# Designing an antibody Fv against a VapC family toxin

A tryptophan stands out on one helix of our target, a type II toxin-antitoxin system VapC family toxin from a Hydrogenedentes bacterium. Around it lies the site our antibody covers.

The target: MRQVFADTSFYQALLNPADSWHSHAVHFSEQFSETIVTTEQVLTELGALMSRGHWRQVYVDLILELRADPLTRIVPAASEHFSRGFELFTKRPDKYWSITDCISFSIMHQMKIDTALTCDKHFEQAGFQNVLMD

The starting Fv: VH: EVQLVESGGGLVQPGGSLRLSCAASGFTISSYLMHWVRQAPGKGLEWVASIYAGNGVTSYADSVKGRFTISADTSKNTAYLQMNSLRAEDTAVYYCARADVSFDSDPNAFDYWGQGTLVTVSS VL: DIQMTQSPSSLSASVGDRVTITCRASQSILSLLAWYQQKPGKAPKLLIYSNSYLQSGVPSRFSGSRSGTDFTLTISSLQPEDFATYYCQQYVSLPFTFGQGTKVEIK

The predicted pose of the binder on its target:
Amino acid sequence: MRQVFADTSFYQALLNPADSWHSHAVHFSEQFSETIVTTEQVLTELGALMSRGHWRQVYVDLILELRADPLTRIVPAASEHFSRGFELFTKRPDKYWSITDCISFSIMHQMKIDTALTCDKHFEQAGFQNVLMD
Amino acid sequence: EVQLVESGGGLVQPGGSLRLSCAASGFTISSYLMHWVRQAPGKGLEWVASIYAGNGVTSYADSVKGRFTISADTSKNTAYLQMNSLRAEDTAVYYCARADVSFDSDPNAFDYWGQGTLVTVSS
Amino acid sequence: DIQMTQSPSSLSASVGDRVTITCRASQSILSLLAWYQQKPGKAPKLLIYSNSYLQSGVPSRFSGSRSGTDFTLTISSLQPEDFATYYCQQYVSLPFTFGQGTKVEIK
Repeated sequence: MRQVFADTSFYQALLNPADSWHSHAVHFSEQFSETIVTTEQVLTELGALMSRGHWRQVYVDLILELRADPLTRIVPAASEHFSRGFELFTKRPDKYWSITDCISFSIMHQMKIDTALTCDKHFEQAGFQNVLMD
Repeated sequence: EVQLVESGGGLVQPGGSLRLSCAASGFTISSYLMHWVRQAPGKGLEWVASIYAGNGVTSYADSVKGRFTISADTSKNTAYLQMNSLRAEDTAVYYCARADVSFDSDPNAFDYWGQGTLVTVSS
Repeated sequence: DIQMTQSPSSLSASVGDRVTITCRASQSILSLLAWYQQKPGKAPKLLIYSNSYLQSGVPSRFSGSRSGTDFTLTISSLQPEDFATYYCQQYVSLPFTFGQGTKVEIK
């Protein structure tokens, strides 16, 4: 089964019509029929951005829909994911990869996912194919 | 107070061109997604085009893609719709509207609209 | 593209009546639905955004509710100034799309 990893910037592009990648994100969502993998760390980061006003309810609606979607897999938070991501973070002081990026890369390696839905160039630097920005 | 004032409508022959303007006051257009929405006589509302002047992103309905160009001049706080290769089915009242789409604020749908400007395309 | 199906296309009602208008989205739009009122010769006016939030200055007799992808505008006690055409609109993704409208006429 082919899987693609979605990071925070994919969901931001999807939900914001003024985002430069909005139309790409919408088109991908309409045509993609394989599994999208994301993490609780990604969704936590997204939730921090969507805490004000009516965006709070939009976030709640989104999470409920992702949980009900058979084509979305949400990897739960676990100490092992943080530890592996932190290990990568400490080994690459030459990169600007966030701790969230490093957790995502670690999970992608474990699950053998080589493609990402992202506006973040760091995924390409880490050796993953970017299917949103191509 | 927030105002949007459209101008530039009129009678034009098929194949002709027309440029609509939307002069904004009471807010800075670079902070909003600016839209053109049209309404043919006796018909419903149809979204036409959008621009976010903050990053230059534009979007168009399929029915106008390649013929219409939306733009903004932030120094004049004005959005524009250049309409080329006009057809009879483009006859409508054209409204300008704004929407706040920032996660930093509580964005609304189209909270302010102009009065509309009529475009008639006929022989 | 997301289709918005609005019903009824028209209705007749008397002052004081409770009026409901429904709008169905062809796919999920979360809670990102707006309702507009339009009087003849005038621009649309935003009544409700995010399904259930009243725009500033809109009377409390207007309310919005949702069940899944089915959305309802309710006017609890129709007033003379409420005779107009009403449109729903999704604003979750471009192209933004409107329902075809519901004309509310005096009986």

Numbering is sequential along each chain; antibody residues carry VH or VL, and unlabelled residues are the target's. At the start, VH CDR3 lies against that tryptophan, W55, and its neighbour H54. Both chains meet the loop around P17, and VL CDR1 faces the helix bearing D61 and E65. Every structure and effect on binding here is a model's prediction, presumably a reasonable guess, and none is measured. Each variant is built on the best design so far, the reference.

1. We begin with VL S31P+S93Y. VL S31 hydrogen-bonds to D61, while VL S93 only grazes H22 and V26. Predicted affinity is higher, and this becomes the reference. The proline rests on V58 and D61, and the tyrosine reaches L14 and V26. Added nonpolar contact probably outweighs the lost hydrogen bonds, though we cannot credit either substitution alone.

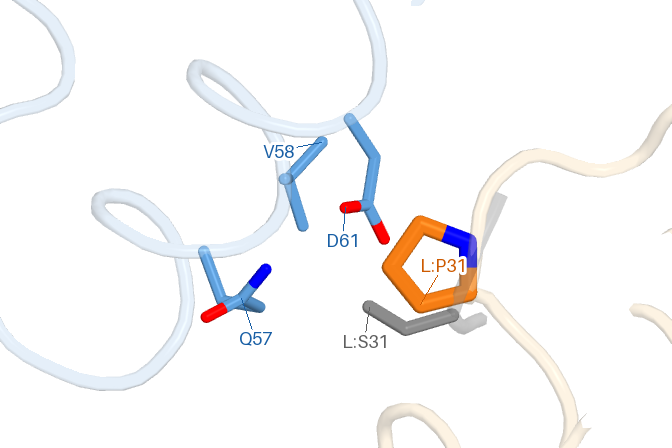
VL S31P beside Q57, V58 and D61, with the old side chain gray, the new one orange and target residues blue. Only one of the repeated predictions is pictured each time, with dashes for its possible hydrogen bonds; the discussion ignores those that don't recur across predictions.

2. Next comes VH D104W + VL S28N. The aspartate brushes R52, and the serine hydrogen-bonds to E65. Predicted affinity is far lower, so the reference stays. No reliable binding pose emerges, leaving us to guess whether the bulky tryptophan or a disturbed bond to E65 is responsible.

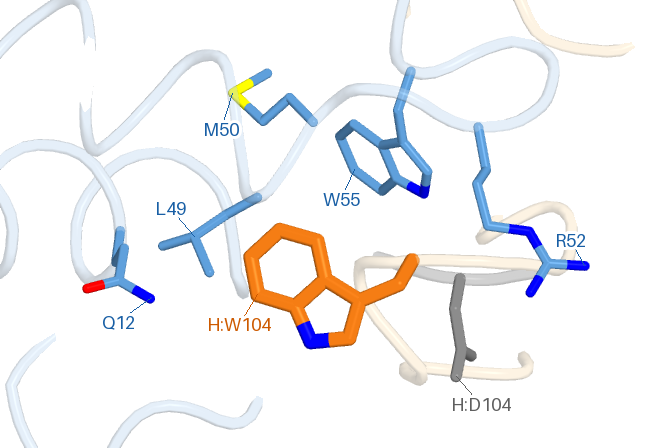
VH D104W with Q12, L49, M50, R52 and W55.

3. Consider VH V101F+F103W, in CDR3. The valine touches A18, and the phenylalanine lies against Q12, L15 and W55. We get higher predicted affinity and carry both forward. VH F101 now contacts N16, P17 and W55, with a backbone hydrogen bond to N16, while VH W103 spans Q12, N16, L49, M50 and W55. Together, the larger side chains seem to fill the space around W55 more fully.

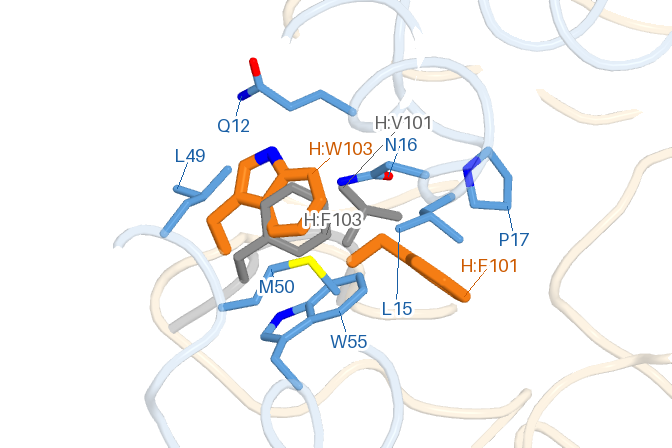
VH V101F+F103W among Q12, N16, P17, L49, M50 and W55.

4. In VL L30F+F96Q, we replace a leucine lying on D61 and L62 and a phenylalanine lying on P17. Predicted affinity is about the same, and we keep the reference. The new ring extends to L15, V58 and E65, but the glutamine hardly reaches P17. A gain in one place may cancel a loss in the other.

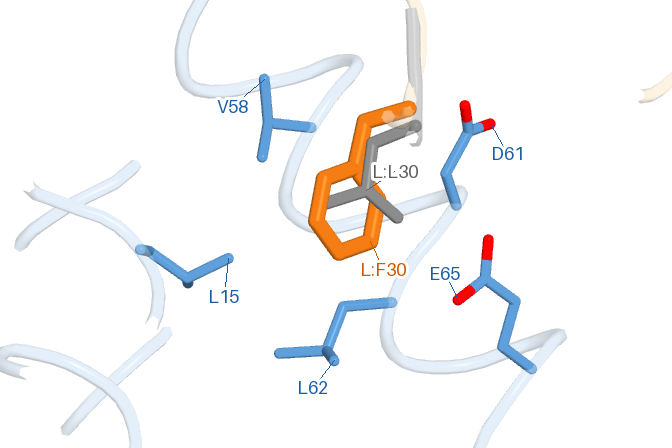
VL L30F with L15, V58, D61, L62 and E65.

5. Now take VH S105T + VL L30I. The serine makes a backbone hydrogen bond to W55, and the leucine again touches D61 and L62. The result is much lower predicted affinity, so neither is kept. Threonine preserves the bond, isoleucine meets L15, V58 and L62, and VL P31 loses Q57 and V58. Branching near the backbone might strain either loop, but these contacts hardly explain so large a drop.

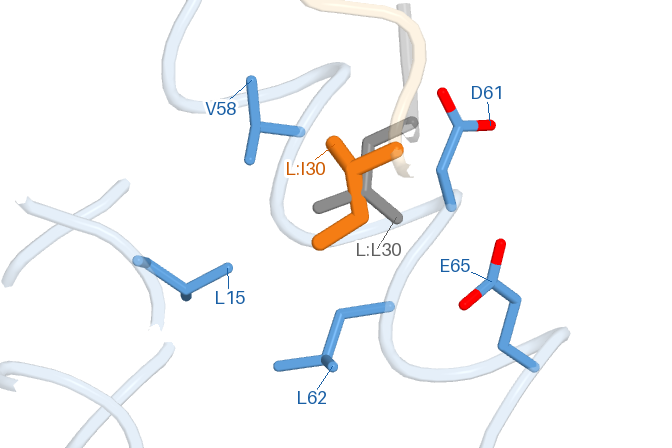
VL L30I beside L15, V58, D61, L62 and E65.

6. VH L33Y + VL S28T changes both CDR1 loops, where the leucine covers P17 and A18 and the serine bonds to E65. Predicted affinity falls far below the reference, which stands. The model cannot place this antibody with confidence. Tyrosine may crowd the P17 loop, although the threonine could also be at fault.

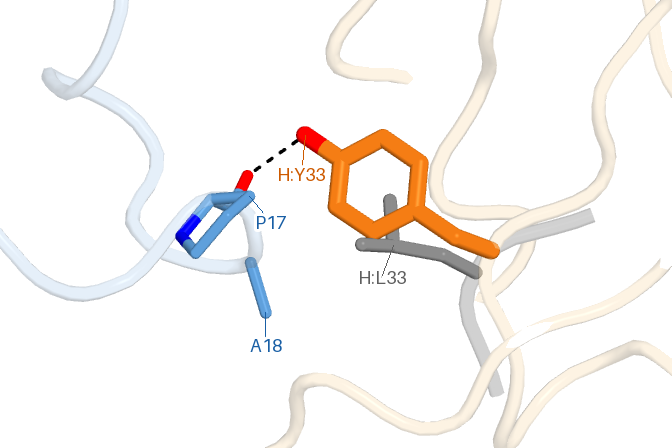
VH L33Y next to P17 and A18.

7. What about VL L30R+Y91F? The leucine sits against D61 and L62, while the CDR3 tyrosine just skims P17. This pair gives far lower predicted affinity and is dropped. Arginine might seem a natural partner for an acidic helix, but with the pose uncertain, we have no contacts to explain the result.

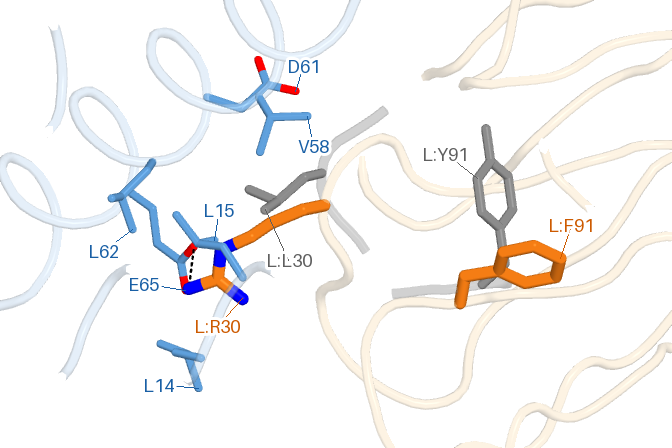
VL L30R+Y91F with L14, L15, V58, D61, L62 and E65.

8. We turn to VH F101N + VL L30I. The phenylalanine contacts N16, P17 and W55; the leucine, D61 and L62. Predicted affinity is much lower, and the reference holds. There is no dependable pose. Asparagine plausibly cannot replace the ring's packing, but the isoleucine also appears in variant 5 and may share the blame.

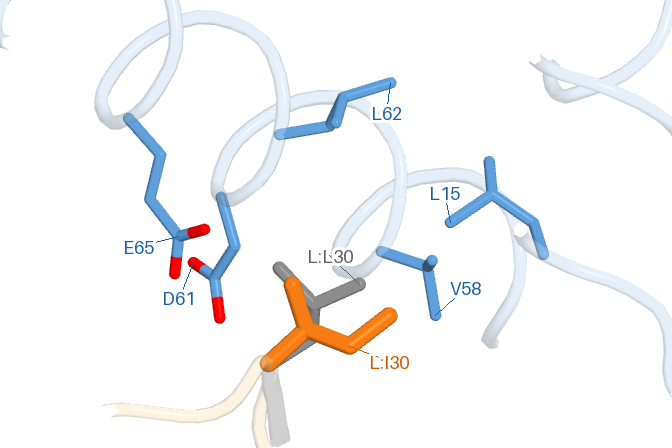
VL L30I laid onto the earlier design's pose, near L15, V58, D61, L62 and E65.

9. VH P107F + VL Y49E alters two neighbours of H54: a CDR3 proline, which also touches W55, and a framework tyrosine. With far lower predicted affinity, the variant is set aside. Its placement is unresolved, but proline restricts the backbone, so losing it may unsettle the loop. The added charge is another possible cause.

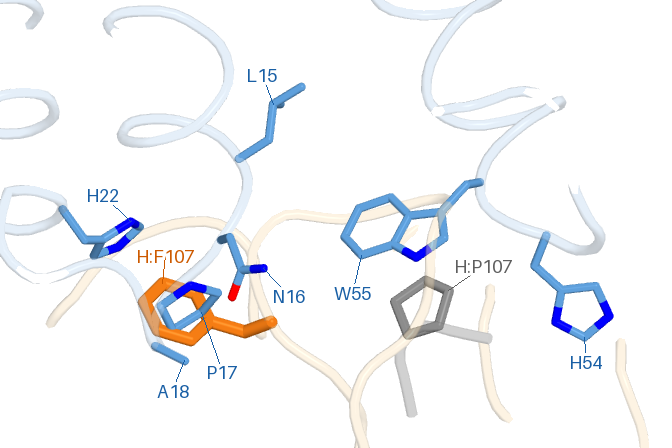
VH P107F overlaid on the earlier design's pose, with N16, P17, H22, H54 and W55.

10. Here is VL P31T+Y49I. The proline contacts Q57, V58 and D61, and the tyrosine leans on H54. Predicted affinity comes out higher, giving us a new reference. Threonine retains only Q57, and isoleucine still meets H54. Elsewhere, VH S59 gains a hydrogen bond to S23 and VL L94 regains P17, so the benefit may come from a small resettling of the whole Fv.

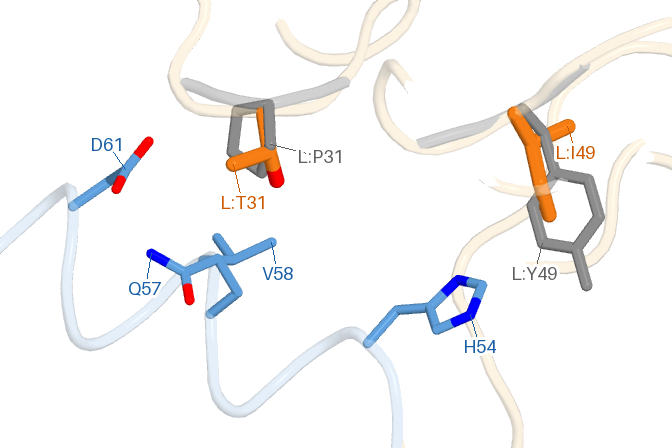
VL P31T+Y49I with H54, Q57, V58 and D61.

11. VH V57A + VL T31S trims a CDR2 valine touching S20 and the threonine touching Q57. Predicted affinity is essentially unchanged, so the reference remains. Alanine only brushes A18, D19 and S20, while serine makes a backbone hydrogen bond to D61. Both positions appear tolerant, unless their effects offset each other.

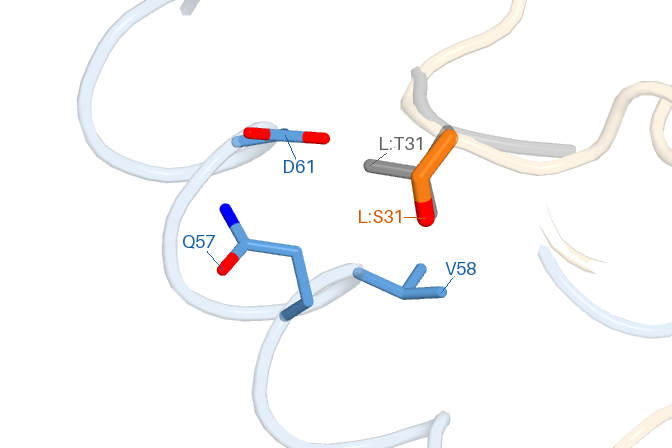
VL T31S beside Q57, V58 and D61.

12. In VH F101W + VL L30V, the outgoing phenylalanine meets N16, P17 and W55, and the leucine now meets D61 and E65. Predicted affinity is lower, and we adopt neither. Tryptophan adds L15 but loses the backbone bond to N16, and VH W103 also loses N16. Valine touches V58 and D61. The larger ring may displace its loop, or the branched valine may fit poorly.

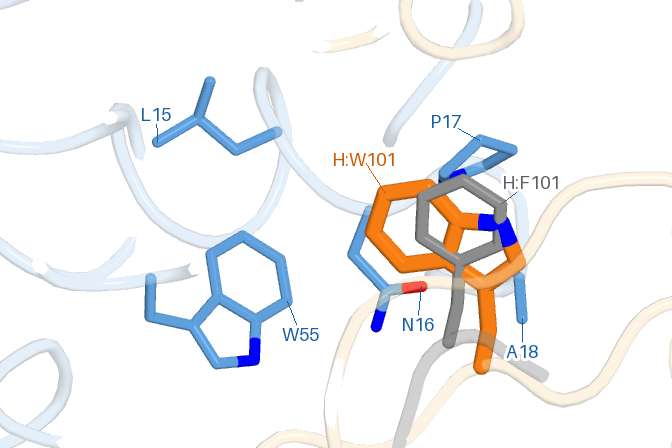
VH F101W among L15, N16, P17, A18 and W55.

13. VH F101E+W103F replaces both rings that contact N16 and W55, one also reaching P17 and the other Q12, L49 and M50. Far lower predicted affinity leaves the reference in place. No trustworthy pose results. Burying a charge beside P17 and W55 would probably be costly, and the smaller ring may add to the loss.

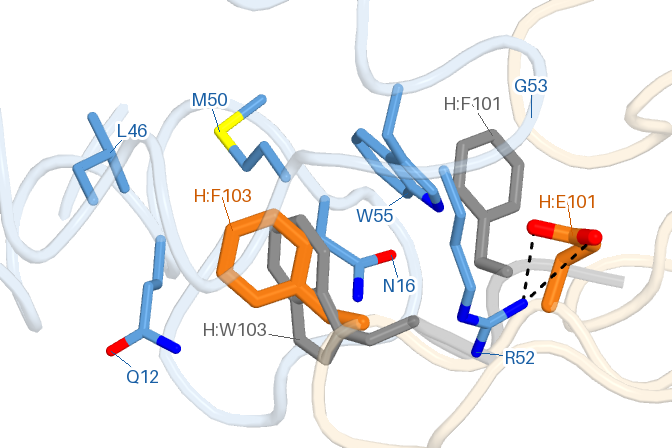
VH F101E+W103F with Q12, N16, M50, R52 and W55.

14. Now look at VH P107W + VL F96M. The proline lies against H54 and W55, the phenylalanine against P17. Predicted affinity is much lower, so we discard the pair. Again the model settles on no clear arrangement. As in variant 9, a large ring may not suit the proline's place, though neither variant isolates that change.

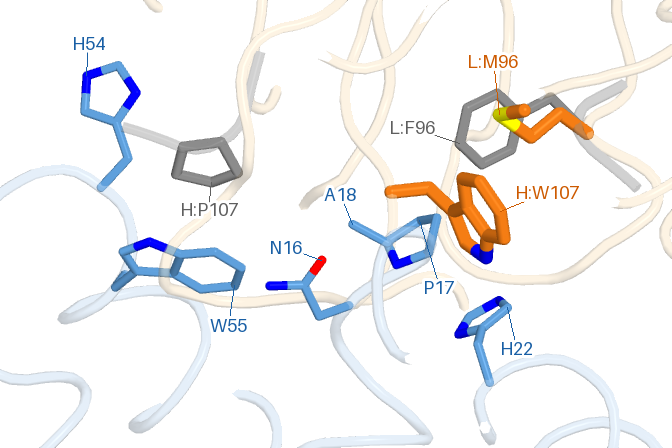
VH P107W + VL F96M laid onto the earlier design's pose, near P17, H22, H54 and W55.

15. VH Y52I + VL F96W changes a CDR2 tyrosine on A18 and the phenylalanine on P17. The reference stays, because predicted affinity is lower. Both new side chains keep those partners, but VH N55 loses its hydrogen bond to the A18 backbone. That suggests a poorer fit around this loop.

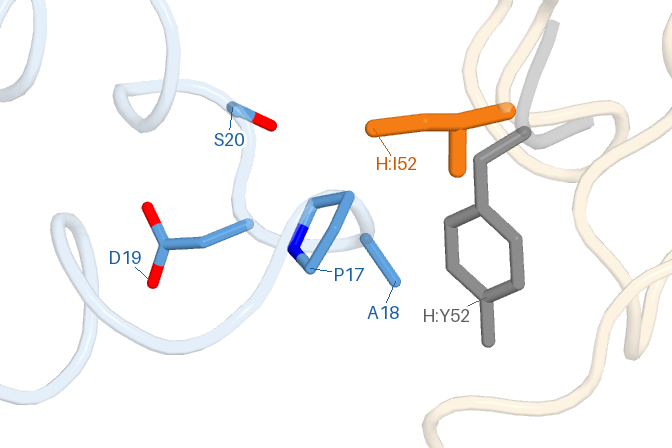
VH Y52I beside P17, A18, D19 and S20.

16. Take VH A99S + VL Y93S. The alanine has no steady target contact, and the tyrosine covers L14 and V26. Predicted affinity barely moves, and we retain the reference. VH S99 makes no lasting contact either, while VL S93 merely grazes H22 and V26. The tyrosine's packing therefore seems dispensable in this background.

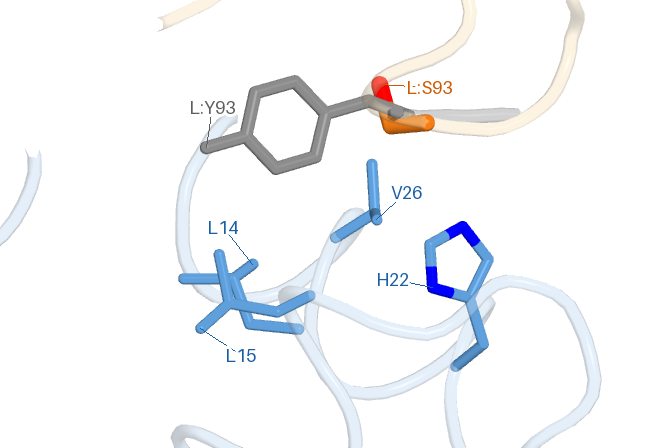
VL Y93S with L14, L15, H22 and V26.

The best design overall is variant 10, which differs from the start by VH V101F+F103W and VL S31T+Y49I+S93Y. Its predicted affinity is far higher than the starting antibody's, and its interface is modelled with confidence.

The final Fv: VH: EVQLVESGGGLVQPGGSLRLSCAASGFTISSYLMHWVRQAPGKGLEWVASIYAGNGVTSYADSVKGRFTISADTSKNTAYLQMNSLRAEDTAVYYCARADFSWDSDPNAFDYWGQGTLVTVSS VL: DIQMTQSPSSLSASVGDRVTITCRASQSILTLLAWYQQKPGKAPKLLIISNSYLQSGVPSRFSGSRSGTDFTLTISSLQPEDFATYYCQQYVYLPFTFGQGTKVEIK

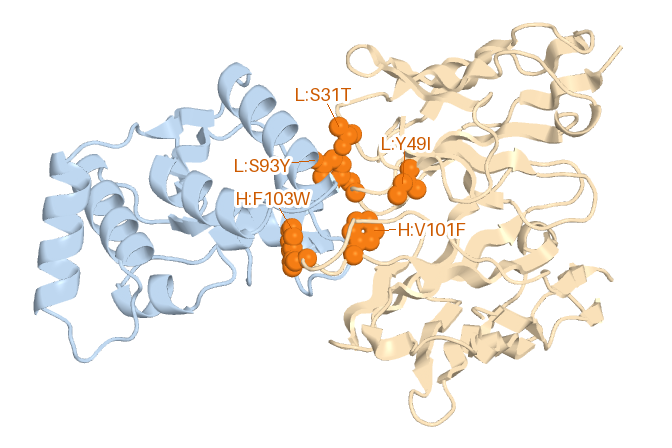
The whole final complex, with the target pale blue, the binder pale orange and side chains that differ from the start as orange spheres.

So what does this target want? The predictions favor aromatic packing around W55, with phenylalanine at VH 101 and tryptophan at VH 103, alongside proline at VH 107. They favor keeping VH L33, VH Y52 and VL F96 around P17 and A18, with VH N55 supplying hydrogen bonds. Along the acidic helix, VL S28 bonds to E65, VL R66 pairs with D61, and VL 30 takes leucine or perhaps phenylalanine. Isoleucine at VL 49 suits H54, while VL 31, VL 93 and VH 57 look more forgiving.

Because substitutions come in pairs, the warnings are inferences. The predictions disfavor variants with polar, charged or oversized side chains at VH 101, large rings at VH 107, replacements for VL S28, or isoleucine, valine or arginine at VL 30.